The starting design was a 121-residue nanobody set against a DUF3617 family protein from Pseudomonadota. All structures and binding effects described here were inferred by computation, and none was observed experimentally.

Target sequence: MRMTAVFATGLVAFLSGAQVSATDLPKEGSYDFMSCYSGTVNAIGFSKTHDASTSEYGGTIQSNPPGGLFDKVAFRCISLSYSEDGKTSTTIVCEGVDRDGHKYMTRIVGDGTNITRKVVAGTGKYEGMTASGTVEAMGPFGVSKPGTVQNCNHQKGSYRLK

Starting nanobody: QVQLQESGGGLVQAGGSLRLSCAASGRGFSRYAMGWFRQAPGKEREFVAAIASSSRYTNYADSVKGRFTISRDNAKNTVYLQMNSLKPEDTAVYYCAALYSFFPNNEWQYWGQGTQVTVSS

Co-folded model of the target and the binder:
């Protein structure tokens, strides 16, 4: 379980087209997808109030309905979390890659209460992309092996290309 | 950090109902998944129910599905367990737990002290 709240209230545009390809996607649109991932967590457990961890995880995106800008993207994230006096700071960087090899990179920064998310780079169809929306954590799930994480989230929001 | 305090336990006849509450103190309650666990004498602690930080996703142990309902009120920093149709095998100490859901961490981090539920036949 990763992100549970997003402050951004973005412009939502809905486009329905009879035929859409990756090169013909609307300049503005919405997304609605499930993101599931697995990975590893390495920790420094100095105390209950002072700890840190890194993680590396990856997964896939499935849109609802199928199709659209992020459907079938494979992604990979690395993160650092740090807690001091029970106050947590986290930075997560993710890279998504679509079936054609087009990529985007996002940065998520959180302080235990507030989360900001930014698309910081993109190539091909993702060049110049911005996006905003919400993330709903679906966990907790079980842990299949000590030191690992498995989770899903549901994301909804809007994007703008160019 | 989150501190958790359960309440609402007690003695109840089989078929009866109880509602447990867990008050959380500290910042960021809305970022935590919340759960209930229970431990009967001589047994390991077992999962009962969990609710995601957004309240949209819940999970229940098979033994309580249809009888127990987990809910939360983020304005009051409180999670609840409504227990209906109680059976003697529900007798246990019930623990509230919190898991920070923003990060990839699957271990429950904070625990309450527990409240006793006793179901007599």
């Amino acid at each position: 379980m990763r992100m549970t709240a997003v402050f951004a209230t973005g412009l939502v545009a809905f486009l329905s087209g009879a035929q859409v390809s990756a090169t013909d996607l609307p300049k503005e649109g919405s997304y609605d997808f499930m993101s599931c991932y697995s990975g590893t967590v390495n920790a420094i457990g100095f105390s209950k109030t002072h700890d840190a961890s890194t993680s590396e995880y990856g997964g896939t995106i499935q849109s609802n309905p199928p199709g659209g800008l992020f459907d079938k993207v494979a992604f990979r994230c690395i993160s650092l979390s740090y807690s001091e006096d029970g106050k947590t700071s986290t930075t997560i960087v993710c890279e998504g890659v679509d079936r054609d090899g087009h990529k985007y990179m996002t940065r998520i920064v959180g302080d235990g209460t507030n989360i900001t998310r930014k698309v910081v780079a993109g190539t091909g169809k993702y060049e110049g992309m911005t996006a905003s929306g919400t993330v709903e954590a679906m966990g907790p799930f079980g842990v299949s092996k000590p030191g690992t994480v498995q989770n899903c989230n549901h994301q909804k929001g809007s994007y703008r290309l160019k | 950090q989150v501190q958790l305090q359960e309440s609402g336990g007690g003695l109840v006849q089989a078929g009866g109902s109880l509602r447990l509450s867990c008050a959380a103190s500290g910042r960021g309650f809305s970022r935590y998944a919340m759960g209930w666990f229970r431990q009967a004498p001589g047994k390991e602690r077992e999962f009962v129910a969990a609710i995601a930080s957004s309240s949209r996703y819940t999970n229940y142990a098979d033994s309580v599905k249809g009888r127990f309902t987990i809910s939360r009120d983020n304005a009051k920093n409180t999670v609840y367990l409504q227990m209906n149709s109680l059976k003697p095998e529900d007798t246990a100490v019930y623990y509230c737990a919190a898991l920070y859901s923003f990060f990839p961490n699957n271990e429950w981090q904070y625990w309450g002290q527990g409240t006793q539920v006793t179901v007599s036949s």

Residues are numbered sequentially along each chain, not by an antibody scheme. The nanobody's CDR3 loop lay across the target's strands, with F102 against target T90, I108, G110 and I115, F103 against target S81 and T90, and P104 against target Y57 and V149. Binder A50, L99 and W108 gathered around target P140. In CDR2, R56 formed a salt bridge with target E136, and Y57 rested on target M138.

Each mutant was compared with its parent, the best design up to that point, and only mutants that ranked better were carried forward.

## Mutant 1: S54L

S54L, in CDR2, left predicted binding about the same. Serine had only grazed target E136, whereas leucine packed against it and made a backbone hydrogen bond to it. Binder A52 and S55 also gained contacts with that glutamate, but the busier interface brought no clear advantage.

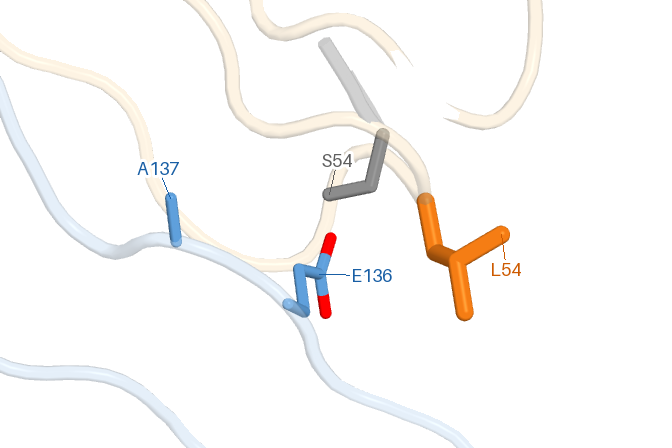
S54L is shown with the old side chain in gray, the new one in orange, and target E136 and A137 in blue. The close-ups each come from a single predicted structure, whose polar contacts are dashed; a bond that most other predictions lack is treated as absent in the text.

## Mutant 2: R31W and Y100F

With R31W in CDR1 and Y100F in CDR3, the design ranked level with its parent. Tryptophan kept the arginine's contact with target I115 and also reached R117 and V135. Phenylalanine gave up the tyrosine's hydrogen bond to the target G112 backbone and lay against I115 as the nanobody shifted. Gains and losses may have cancelled.

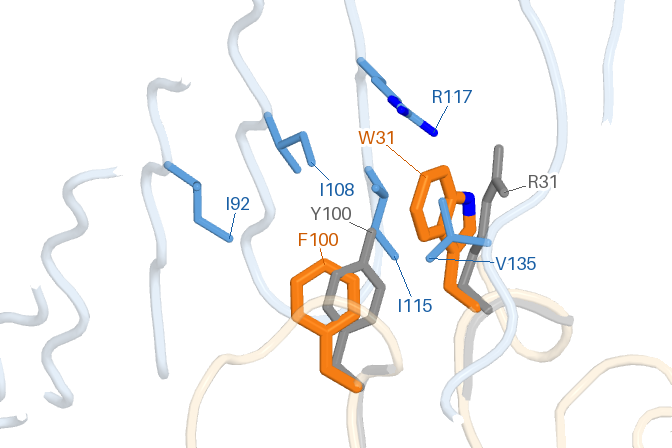
R31W and Y100F appear near target I115, R117 and V135, with the old binder superimposed on the new pose.

## Mutant 3: Y57R

Y57R, in CDR2, was predicted to impair binding. The tyrosine had packed against target M138, and the mutant could not be placed reliably. Aromatic rings pair well with methionine, so a flexible, charged arginine was plausibly a poor substitute.

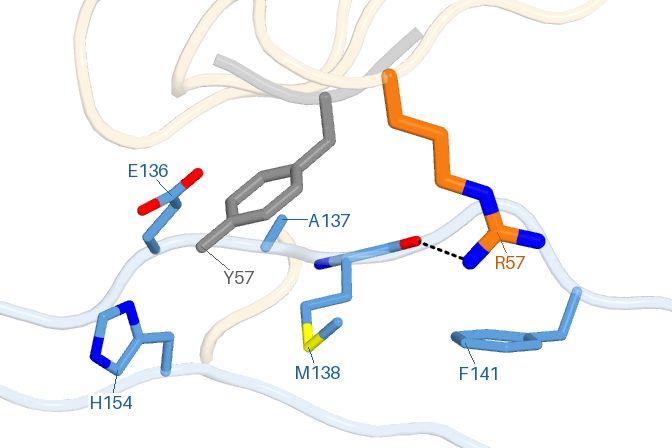
Binder Y57R is shown with target E136, M138 and H154.

## Mutant 4: G28K and Y57I

Combining G28K in CDR1 with Y57I in CDR2 decreased predicted affinity. The glycine had just brushed target G112 and T113, and the mutant's position was uncertain. A second setback at binder position 57 suggested that target M138 suited a ring even over another hydrophobic side chain, although the lysine could have been responsible.

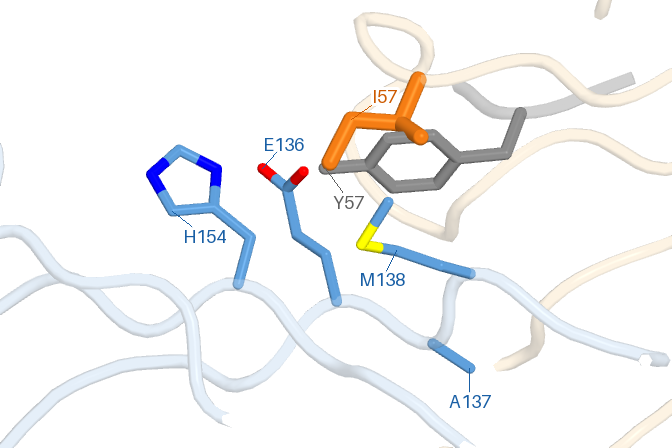
Binder Y57I is shown beside target E136, A137, M138 and H154.

## Mutant 5: P104Q

The CDR3 mutant P104Q ranked worse. Proline had sat against target Y57 and V149, and no dependable arrangement emerged with glutamine. Proline offers a compact nonpolar surface and restrains the backbone, and losing either property could have mattered.

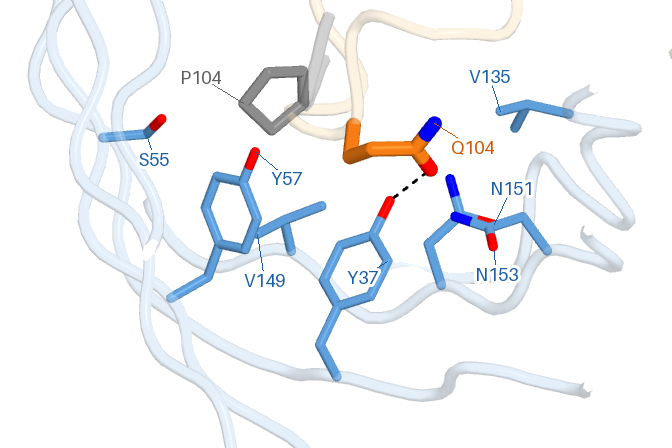
P104Q appears among target Y37, Y57, V149 and N151.

## Mutant 6: S53R

Predicted binding was weaker with S53R in CDR2. The serine had no consistent contact with the target and the mutant had no trustworthy placement, so contacts did not explain the result.

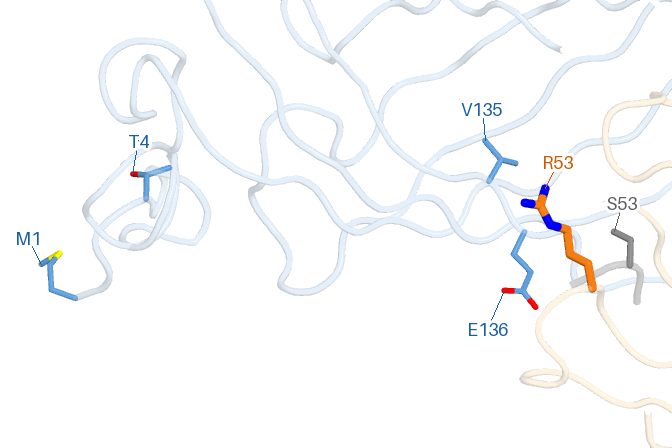
S53R is shown with target V135 and E136.

## Mutant 7: F102T

F102T, in CDR3, lowered predicted affinity. Phenylalanine had covered target T90, I108, G110 and I115, while the mutant's binding mode remained unresolved. Threonine was probably too short and polar to cover this largely hydrophobic patch.

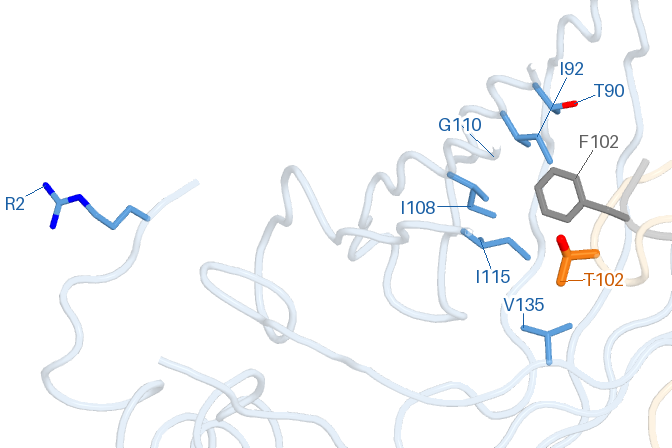
F102T is shown with target T90, I108, G110 and I115.

## Mutant 8: A33L

A33L, in CDR1, ranked better and became the parent. Alanine had scarcely reached target P140, but leucine packed against both G139 and P140. The nanobody shifted, bringing its R27, F47 and A52 against target T113, P140 and E136, respectively. The longer nonpolar side chain likely filled space beside the target's glycine-proline loop.

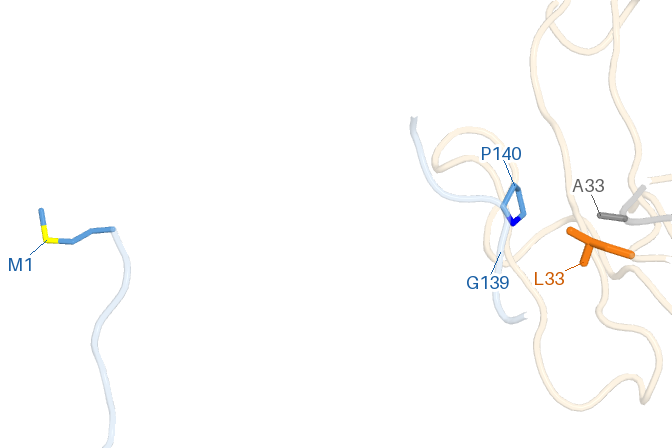
A33L appears next to target G139 and P140.

## Mutant 9: A52K and N106F

Together, A52K in CDR2 and N106F in CDR3 made predicted binding far weaker. In the parent, A52 touched target E136, and N106 hydrogen-bonded to target N151 and the F141 backbone. The mutant could not be positioned with confidence. Phenylalanine's side chain cannot make those bonds, and lysine may have been too long despite its complementary charge, but their effects could not be separated.

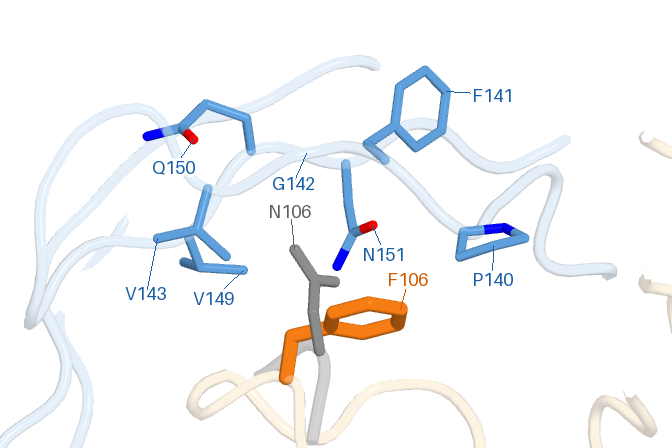
N106F is shown near target F141 and N151, with the mutant superimposed on the parent's pose.

## Mutant 10: F102W

F102W, in CDR3, was predicted to improve binding and joined A33L in the parent. Tryptophan kept the phenylalanine's contacts with target I108, I115 and V135 and added R117, while binder P104 gained a backbone hydrogen bond to target Y37. Read alongside F102T, this suggested that the patch rewarded a broad aromatic surface.

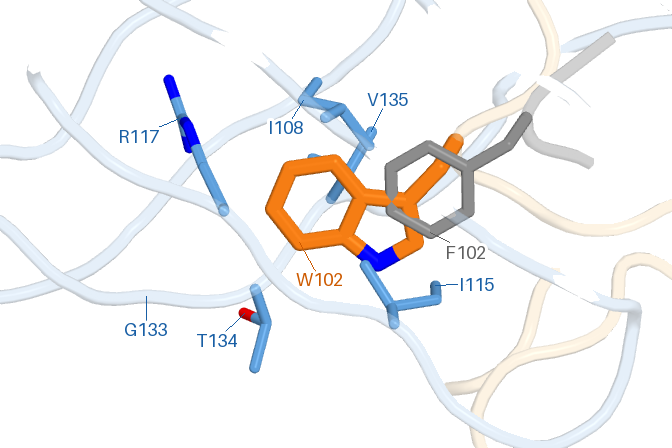
F102W is shown with target I108, I115, R117 and V135.

## Mutant 11: N59M and S101R

The pairing of N59M in CDR2 with S101R in CDR3 ranked far worse. N59 had hydrogen-bonded to the target G139 backbone and touched P140, while S101 had only skimmed target V135, E136 and A137. No reliable complex emerged. Methionine's loss of the polar amide, crowding by arginine, or both could have accounted for the drop.

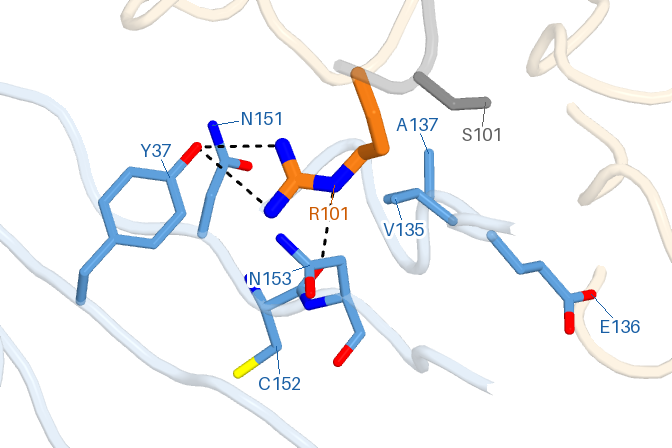
S101R appears alongside target V135, E136 and A137.

## Mutant 12: A52S and S101N

With A52S in CDR2 and S101N in CDR3, predicted affinity increased greatly, and both mutations were carried forward. S52 kept alanine's packing against target E136 and added a hydrogen bond to it. N101, where serine had made only glancing contact, hydrogen-bonded to the backbone of target V135 and A137 and packed against V135 and E136.

Elsewhere, binder W102 exchanged target R117 and V135 for T90 and G110, and binder Y32 lost a hydrogen bond to target G112. The two compact polar side chains appeared well sized for the target strand's available hydrogen-bonding groups, though neither was tested alone.

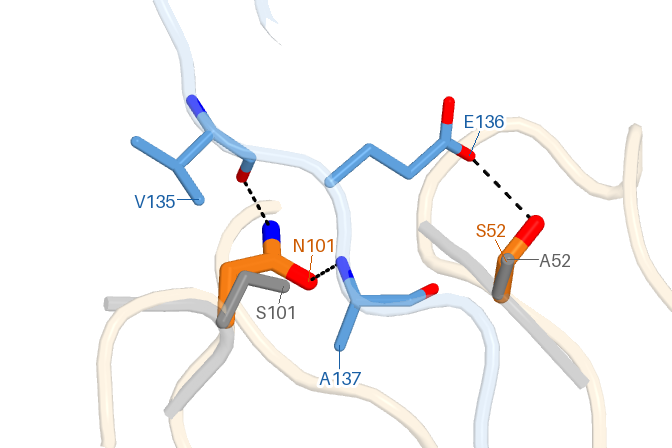
A52S and S101N are shown with target V135, E136 and A137.

## Mutant 13: N59L

N59L, in CDR2, weakened predicted binding. Asparagine had hydrogen-bonded to the backbone of target M138 and G139, whereas leucine simply leaned on P140. New contacts from binder A50 and P104 did not compensate. Since the two side chains are similar in size, the amide was probably what mattered, consistent with the mutant containing N59M.

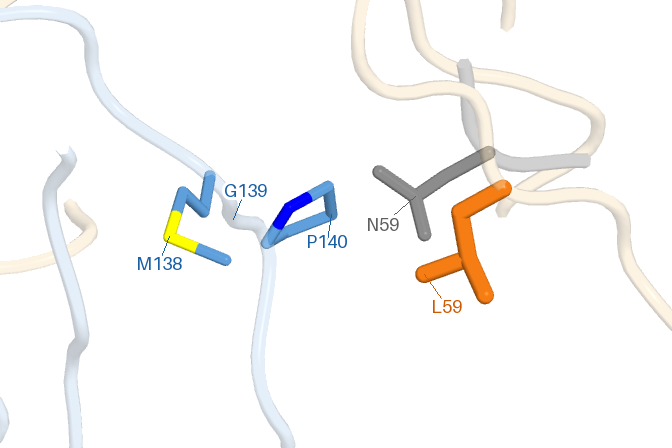
N59L appears beside target M138, G139 and P140.

## Mutant 14: F103Y

Predicted affinity was essentially unchanged by F103Y in CDR3, so the parent stayed. Either ring rested on target S81, and the added hydroxyl found no new partner.

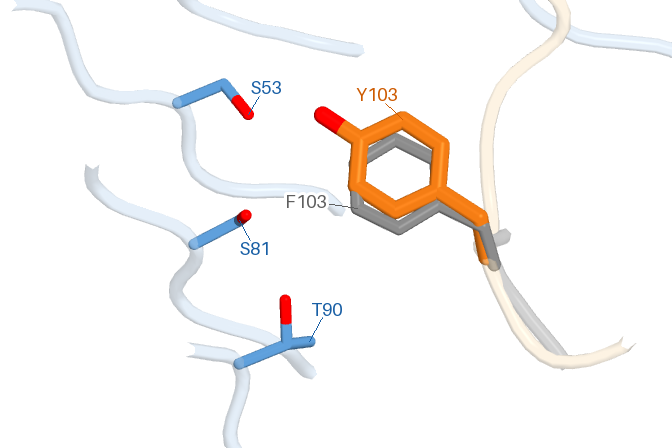
F103Y is shown with target S53, S81 and T90.

## Mutant 15: N101R and Y110S

The CDR3 mutations N101R and Y110S were together predicted to impair binding severely. Arginine lost the asparagine's bonds to target V135 and A137, and neither new residue held a lasting contact. The nanobody shifted, and its L33, Y100 and W102 also lost contacts. Y110 had only brushed target G112, making N101R the likelier cause, although the tyrosine might have supported the loop.

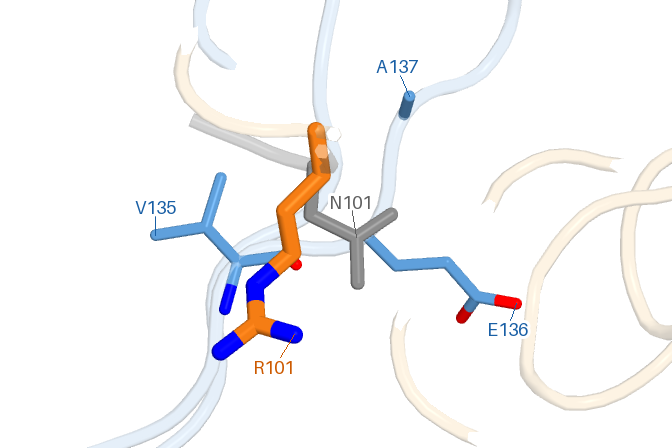
N101R is shown near target V135, E136 and A137.

## The final design

The best design was mutant 12, carrying A33L, A52S, S101N and F102W. It ranked far better than the start, and its interface was predicted with confidence.

Final nanobody: QVQLQESGGGLVQAGGSLRLSCAASGRGFSRYLMGWFRQAPGKEREFVAAISSSSRYTNYADSVKGRFTISRDNAKNTVYLQMNSLKPEDTAVYYCAALYNWFPNNEWQYWGQGTQVTVSS

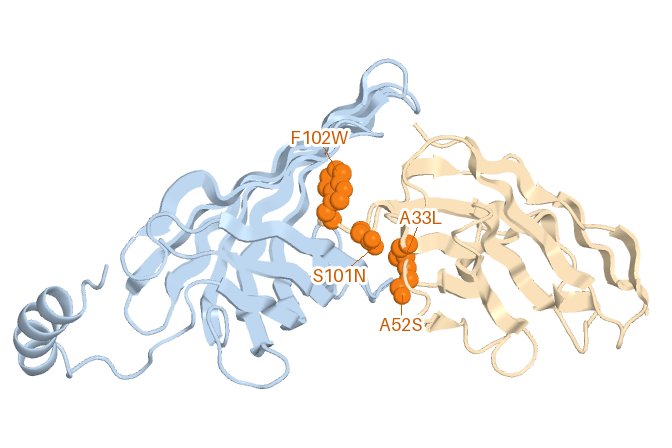
The whole final complex is shown with the target in pale blue, the binder in pale orange, and side chains that differ from the start as orange spheres.

## What this target wants from a binder

The predictions favored compact hydrogen-bonding side chains along target V135 to G139: asparagines at binder positions 59 and 101 to meet the backbone, and serine at 52 to meet E136, with S52 and N101 supported only as a pair. Around this polar core, they favored leucine at binder position 33 against the target's glycine-proline loop, tyrosine at 57 on target M138, tryptophan at 102 on the patch around target I115, and proline at 104 against target Y57.

Leucine at binder position 54 and tyrosine at 103 were tolerated without benefit. The predictions argued against a small polar residue at 102, glutamine at 104, or a nonpolar replacement for N59. They also disfavored long, positively charged side chains near target E136: despite its negative charge, every mutant with arginine or lysine at binder position 52, 53, 57 or 101 ranked worse, although only those at 53 and 57 were tested alone.